The target is the ABC-type transporter Mla MlaB component from Streptomyces.

Target sequence: MSPEPARPRPAAAAPVPAGPRLDVYPLTGRRGFRAAGEVSLPTRVIWERALERAVREGEDVYYLELSALTFVDVAGAGVLADAARSLGEGRRLVLHRPPGSLPRVLDLLWPGLAGIEVSAS

Starting binder sequence: DDEAERELFADILASLERLFRYLAELRAAGGGSGEEERRRRRSLLRTAKAELELFRRVMRRLRRRIFRQVPRRSLRRFRRLLREIYRELQ

Computed backbone of the complex, before any changes:
């Protein structure tokens, strides 16, 4: 007697090509995460989930440590801009050591965006 | 500053180049036969189409600022890539 109904099995993982990766780690001692690698279309879901968490967690300040990001594409900046707009009054994301292109793209395409602070140190 | 604007455009062009490369890889791998794979491909193409709209906004913003400071070769490549991606998403 087969007691358990068949349930969907996760698809067997295909070998992952050597391509863009993004790793996200919670920070220790403060609300935030560290991101390492590349933000682009193949890693978009990882980036979106991290920023959805940042919006949900309800803190006045949420830290994004970005010194290990090697690249952020235009759409990735858009995800960040959307997260910043979803914050309530008095809340902000602090971008610590982002790739230089990220603040410039934000200023170009989302001028005057509230809720983001850039920190080089 | 002229250097800062050149760097910004180079980063935007790199974003467009990565999108184009990923779409090309998706087409090369798209010989997959399953309905699930076709559905996933369509979903990814819809996402890429939304990203293309951001690049159209980039072009509009750059036209209003300063095109003189962007190398002509880079601007031609940007326009070519944008046309090619747009064609592939039709």
């Amino acid at each position: 007697m087969s007691p358990e109904p068949a349930r969907p099995r996760p698809a067997a993982a295909a070998p992952v090509p050597a391509g863009p990766r993004l790793d996200v780690y919670p920070l220790t001692g403060r609300r935030g995460f560290r991101a390492a690698g590349e933000v682009s279309l193949p890693t978009r879901v990882i980036w979106e989930r991290a920023l959805e968490r940042a919006v949900r967690e309800g803190e006045d300040v949420y830290y994004l440590e970005l010194s290990a990001l090697t690249f952020v594409d235009v759409a990735g900046a858009g995800v960040l801009a959307d997260a910043a707009r979803s914050l309530g009054e008095g809340r902000r994301l602090v971008l610590h050591r982002p790739p230089g292109s990220l603040p410039r793209v934000l200023d170009l395409l989302w001028p005057g965006l509230a809720g983001i602070e850039v920190s080089a140190s | 500053d002229d250097e800062a604007e050149r760097e910004l455009f180079a980063d935007i062009l790199a974003s467009l180049e990565r999108l184009f490369r990923y779409l090309a890889e998706l087409r090369a791998a798209g010989g997959g036969s399953g309905e699930e794979e076709r559905r996933r491909r369509r979903s990814l193409l819809r996402t890429a189409k939304a990203e293309l709209e951001l690049f159209r906004r980039v072009m509009r913003r750059l036209r209003r600022r300063i095109f003189r400071q962007v190398p002509r070769r880079s601007l031609r490549r940007f326009r070519r890539l944008l046309r090619e991606i747009y064609r592939e998403l039709q």

All structures and binding effects described here were predicted by computer, not measured in a laboratory.

The first round made the change Y22A in the binder's first helix, where Tyr22 had rested against the target's loop residues Leu41 and Pro42. It was computed to be favorable and became the working design. Alanine kept both contacts, which suggests that the bulky ring was unnecessary. Elsewhere, binder Glu7 and Leu62 reached the target's Arg104 and Leu108, respectively, while binder Ile12 left the target's Val74.

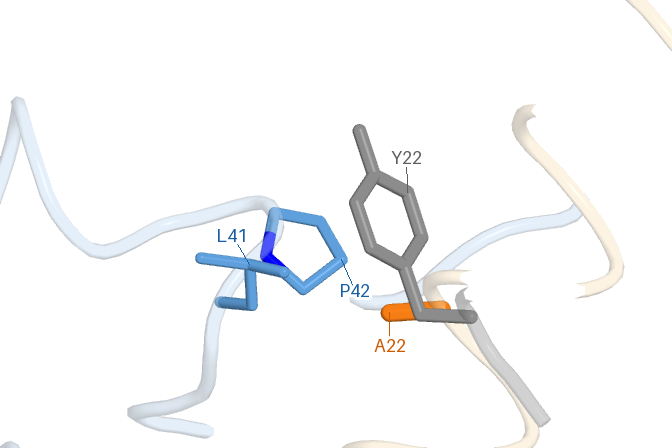
Y22A beside target Leu41 and Pro42, with the old side chain in gray, the new one in orange and target residues in blue. Only one of the repeated predictions is pictured each time, with dashes for its possible hydrogen bonds; a bond that most other predictions lack is treated as absent in the text.

Next came T47R in the second helix, replacing a threonine that lay against the target's Leu41. This was computed to be strongly unfavorable and was dropped. No reliable binding arrangement emerged, so contacts could not explain the result. Possibly a long, positive side chain was hard to accommodate near the target's Arg44 in this version of the binder.

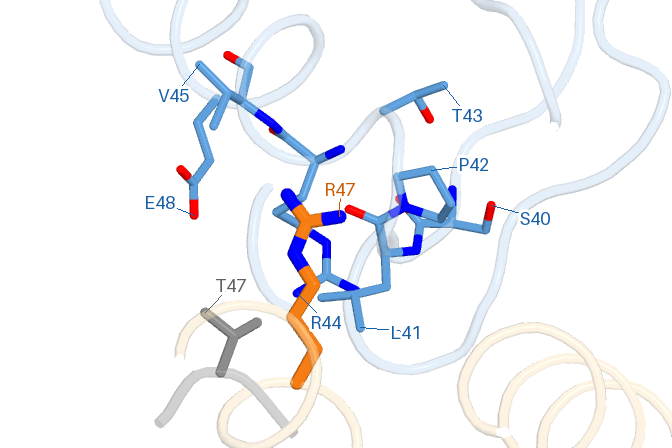
T47R, overlaid on the earlier design's pose, near target Leu41, Arg44 and Glu48.

Round three tried D11T. In the working design, Asp11 touched the target's Ser101 and formed a salt bridge with its Arg104. The change was computed to be unfavorable and was not kept. Threonine still met Ser101 but had no charge to pair with the arginine, a likely cost here.

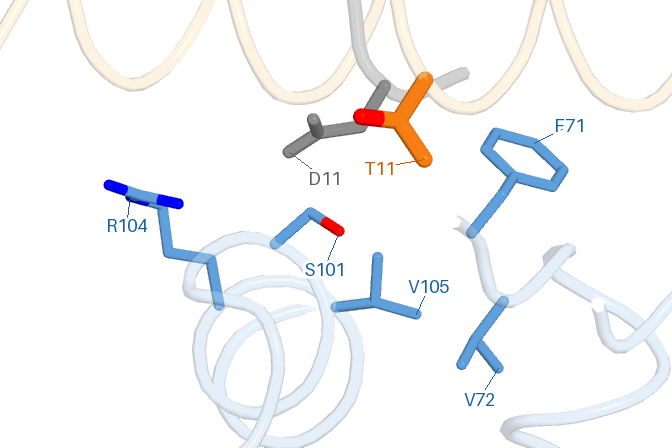
D11T with target Ser101, Arg104 and Val105.

L44Q replaced a second-helix leucine that leaned on the target's Leu41. The effect was computed to be neutral, and the working design stood. Glutamine only grazed the target's Leu41 and Pro42, so the original hydrophobic contact probably contributed little.

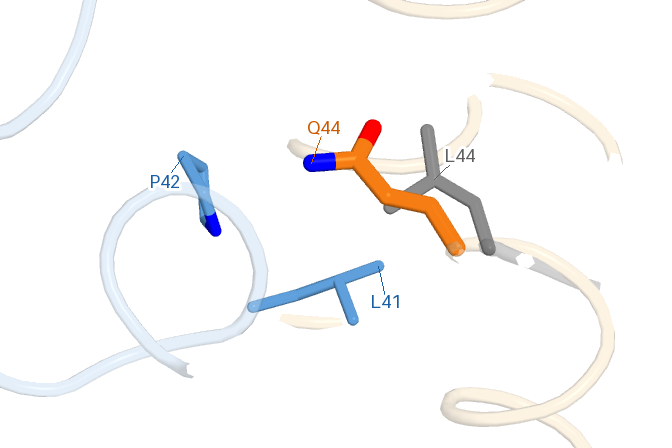
L44Q near target Leu41 and Pro42.

Round five combined L19M+E51L+R57N. Binder Leu19 had brushed the target's Leu41, and Arg57 had hydrogen-bonded to the backbone of the target's Leu109. Binder Glu51 had formed a salt bridge with the target's Arg44 while lying against Ala75 and near the like-charged Asp73. The set was computed to be strongly unfavorable and was rejected. The complex could not be modelled with confidence. Removing polar partners from both ends of the contact surface may have mattered, but no single change could be blamed.

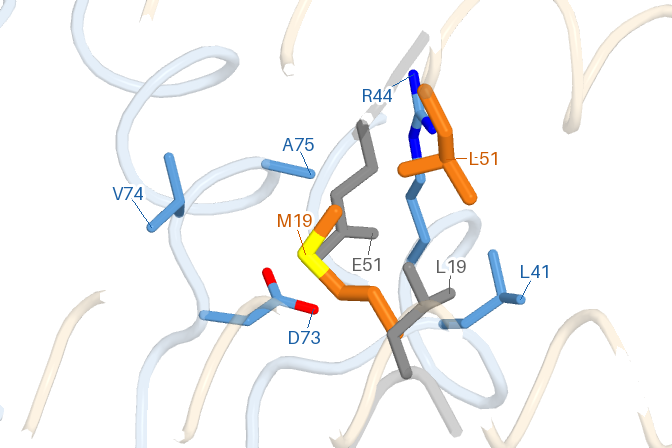
E51L and L19M with target Leu41, Arg44, Asp73 and Ala75.

L8Y altered a first-helix leucine nestled against Arg104, Val105 and Leu108 on a target helix. It was computed to be unfavorable, so leucine stayed. Tyrosine gained a hydrogen bond to the target's Asp107 but lost Val105, and binder Arg61 lost its hold on the target's Leu108. The new bond apparently did not repay the disturbed packing.

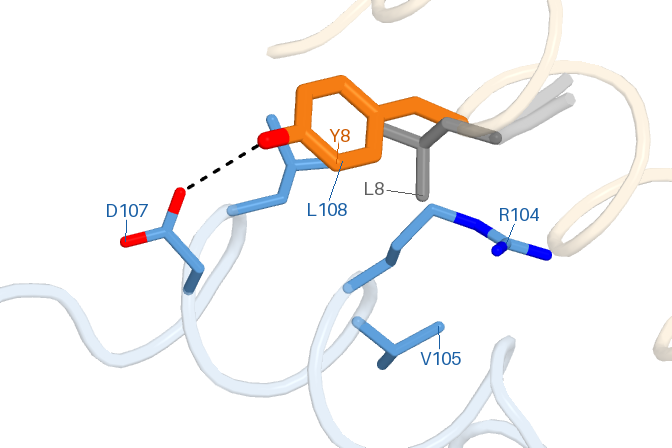
L8Y with target Arg104, Val105, Asp107 and Leu108.

Round seven enlarged three first-helix residues with L8F+A14L+A22L. Leu8 had occupied the patch just described, Ala14 had touched the target's Phe71, and Ala22 its Leu41 and Pro42. Computed to be strongly unfavorable, the combination was discarded. Phe8 kept leucine's partners and added the target's Ser101, Leu14 still met Phe71, and Leu22 lost Pro42. Binder Glu7 and Asp11 both lost their salt bridges to the target's Arg104, although Asp11 gained a hydrogen bond to Ser101. The combined bulk may have shifted the helix.

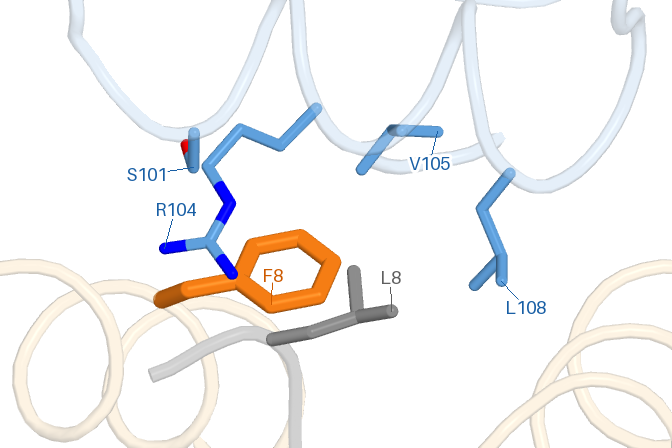
L8F with target Ser101, Arg104, Val105 and Leu108.

A4E+L23V also fell in the first helix, where Ala4 had scarcely reached the target's Arg104 and Leu23 had no lasting target contact. The pair was computed to be favorable and was carried forward. Glu4 remained at the fringe of Arg104, Val23 stayed off the interface, and binder Leu62 slipped away from the target's Leu108. These contacts did not explain the gain, though longer-range attraction between glutamate and arginine was one possibility.

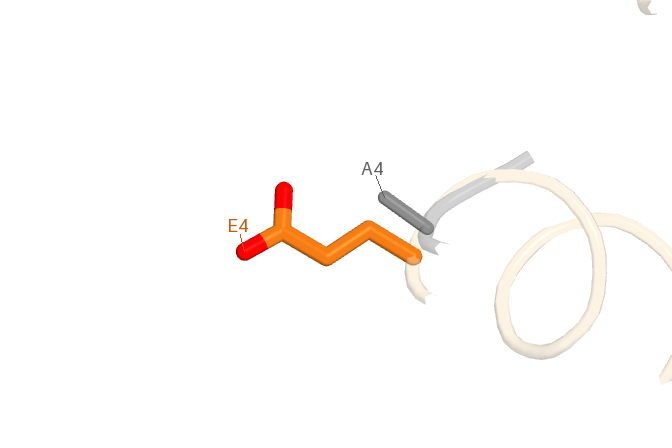
A4E, with no target residue close enough to be drawn.

In round nine, E7R reversed the charge of a glutamate that lay along the target's Arg104 and formed a salt bridge with it. The outcome was computed to be essentially neutral, and Glu7 was retained. Arginine still packed there despite the like charges. This bridge therefore seemed dispensable, perhaps because binder Asp11 also paired with Arg104.

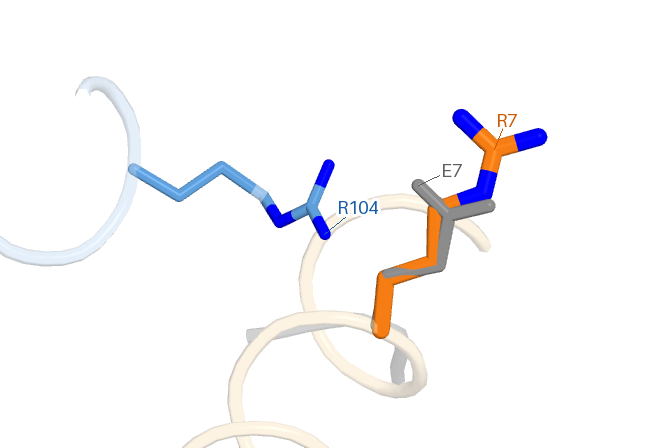
E7R beside target Arg104.

E36A+Q69A trimmed a binder residue in the second helix and another in a loop, neither in regular contact with the target. The pair was computed to be neutral and was not adopted. The alanines made no steady contacts either, consistent with these positions having little role in recognition.

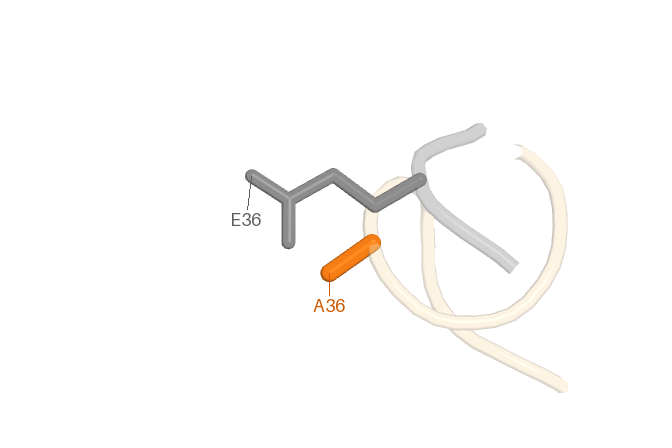
E36A, with no target residue within drawing range.

Round eleven paired E7R+L44W, replacing the glutamate bridged to the target's Arg104 and the leucine resting on its Leu41. This was computed to be unfavorable and was set aside. Arg7 again sat beside Arg104, and Trp44 touched Leu41 without finding further partners. Since E7R alone had been neutral, the bulky tryptophan, by itself or together with the charge reversal, was the likelier cause.

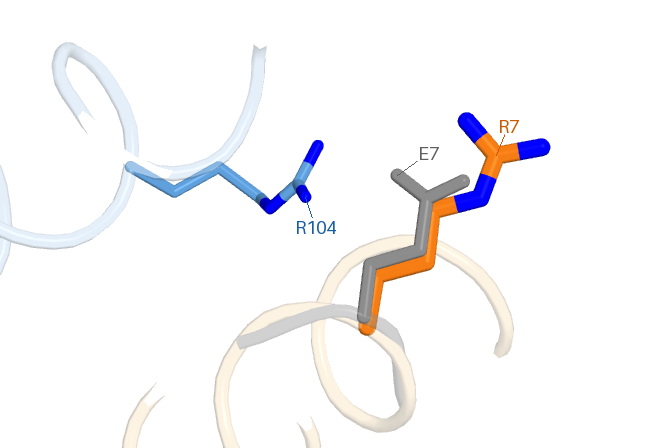
E7R beside target Arg104, with the old binder overlaid on the new pose.

D11A+A48G+E51S shortened three binder side chains. Asp11 and Glu51 had formed salt bridges with the target's Arg104 and Arg44, respectively, and Ala48 had lightly touched its Leu41. The result was computed to be strongly unfavorable, leaving the working design in place. All three replacements made only faint contact, both bridges vanished, and binder Leu8 lost the target's Leu108. Glycine may also have loosened the second helix, compounding the loss of uncompensated charge pairs.

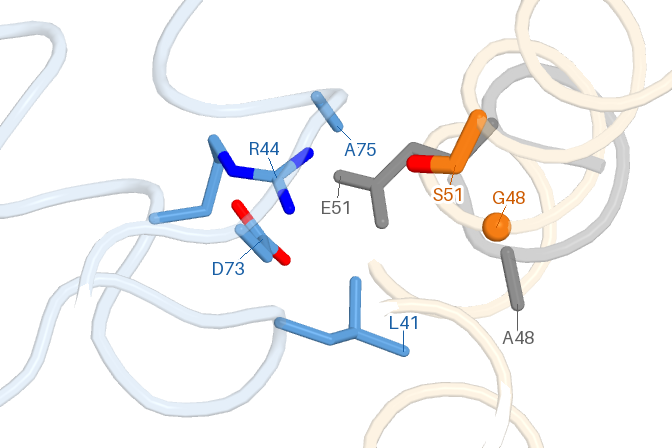
E51S and A48G with target Leu41, Arg44, Asp73 and Ala75.

Round thirteen put aromatic rings on the second helix with E51Y+R61W. Glu51 had paired with the target's Arg44, while Arg61 had packed against the target's Leu108 and hydrogen-bonded to its backbone. The changes were computed to be unfavorable and were not retained. Tyr51 touched the target's Leu41, Arg44 and Ala75 and hydrogen-bonded to Arg44, while Trp61 covered Leu108 and Leu109. Broader packing apparently failed to make up for the salt bridge and backbone bond together.

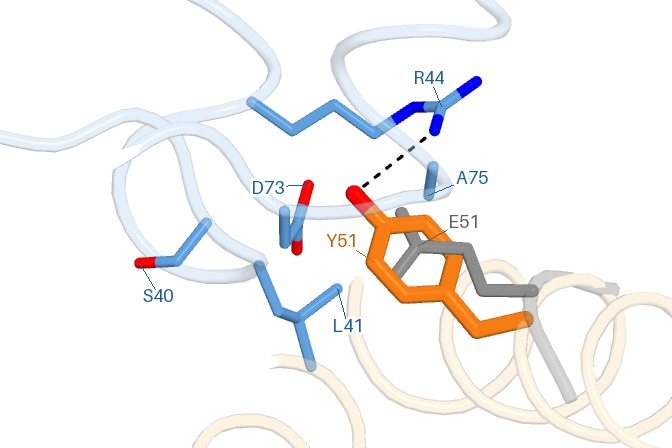
E51Y with target Leu41, Arg44, Asp73 and Ala75.

E51K+L54I+F67E followed. Binder Glu51 had bridged to the target's Arg44, Leu54 had sat on its Val74 and Ala75, and loop residue Phe67 had no steady target partner. This set was computed to be strongly unfavorable and was abandoned. No dependable pose was found. Lysine might have repelled Arg44, branched isoleucine might have fitted poorly, or losing phenylalanine might have weakened the binder's own fold.

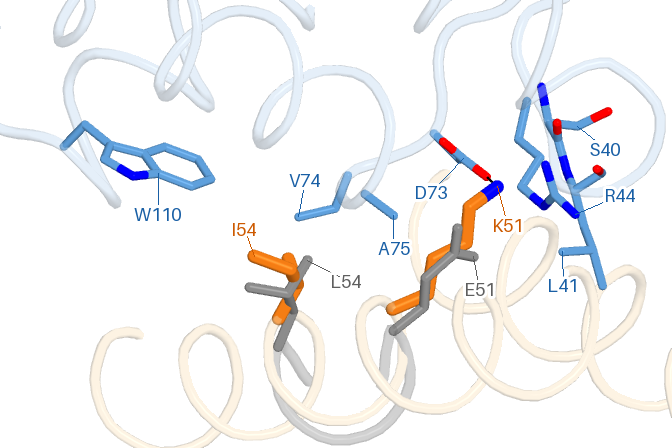
E51K and L54I with target Arg44, Asp73, Val74, Ala75 and Trp110.

Round fifteen introduced F55H+V58A+R68P. On the second helix, Phe55 had touched the target's Val74 and Val58 its Leu109, while loop residue Arg68 made no lasting target contact. The trio was computed to be favorable and joined the working design. His55 and Ala58 kept those partners, and binder Leu54 now also reached the target's Leu109 and Trp110. Smaller neighbors may have let the leucine settle closer, and proline may have stiffened the loop, but their contributions were not separated.

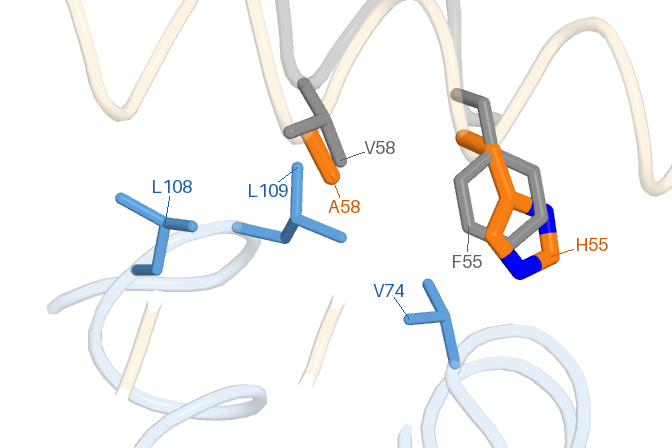
V58A and F55H with target Val74, Leu108 and Leu109.

D11A+T47R+E51S revisited the binder acids paired with the target's Arg104 and Arg44, along with the threonine on its Leu41. The combination was computed to be roughly neutral and was not taken up. Ala11 and Ser51 made only glancing contacts, but Arg47 packed against the target's Arg44 and formed a salt bridge with its Glu48. That bridge may have offset the losses. Given the earlier setbacks with these same changes, their effects seemed to depend on the surrounding sequence.

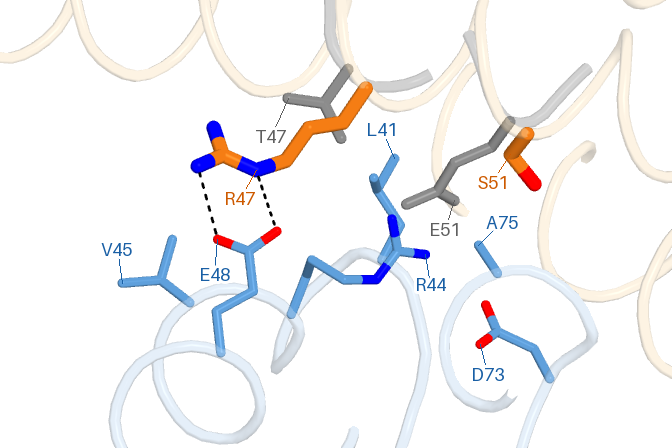
T47R and E51S with target Leu41, Arg44, Glu48 and Ala75.

Round seventeen tested E51L+I66F. Binder Glu51 had paired with the target's Arg44, and Ile66 had just skimmed its Leu108. The pair was computed to be unfavorable and was dropped. Leu51 kept only the target's Ala75, Phe66 had no steady contact, and binder Leu54 lost the target's Leu109. A new salt bridge from binder Arg65 to the target's Asp107 apparently did not compensate.

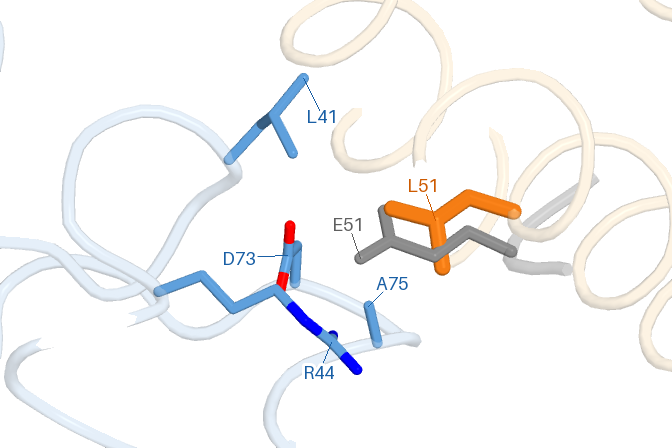
E51L with target Leu41, Arg44, Asp73 and Ala75.

The best design overall was the one from round fifteen, carrying A4E+Y22A+L23V+F55H+V58A+R68P. It was computed to be far more favorable than the start, with a confidently modelled interface.

Final binder sequence: DDEEERELFADILASLERLFRAVAELRAAGGGSGEEERRRRRSLLRTAKAELELHRRAMRRLRRRIFPQVPRRSLRRFRRLLREIYRELQ

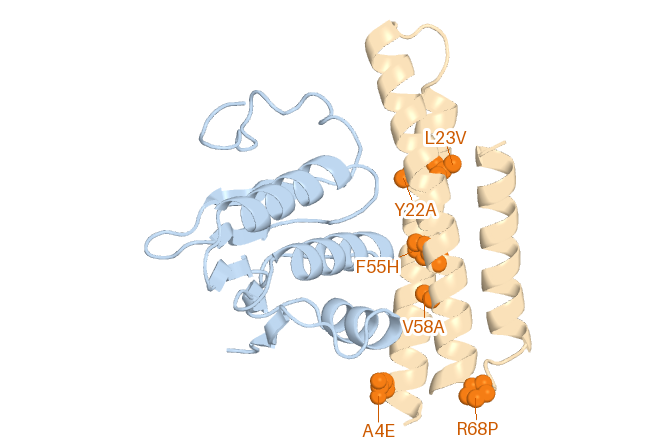
The final complex, with the target in pale blue, the binder in pale orange and side chains that differ from the start as orange spheres.

For this target, the predictions favored two helices with moderately sized side chains on its hydrophobic patches. Binder Leu8 covered the target's Val105 and Leu108, and Leu54 spanned Val74, Ala75, Leu109 and Trp110, with His55 and Ala58 alongside. Alanine at binder position 22 suited the target's Leu41 and Pro42, and alanine at 14 sufficed against its Phe71.

The favored polar partners were acids at binder positions 11 and 51, facing the target's Arg104 and Arg44, and Arg61 at the backbone of the target's Leu108. Binder Ser15 bonded to the backbone of the target's Val74 and Arg18 paired with its Glu38, though neither was varied. Binder positions 7, 36 and 69 tolerated the changes tried, and 44 accepted glutamine.

The predictions argued against aromatic residues at binder position 8 and against added bulk at 14, 22, 44 or 61, although most of that evidence came from combined changes. They also discouraged giving up the acids at 11 and 51, a loss tolerated only in a variant where binder Arg47 reached the target's Glu48.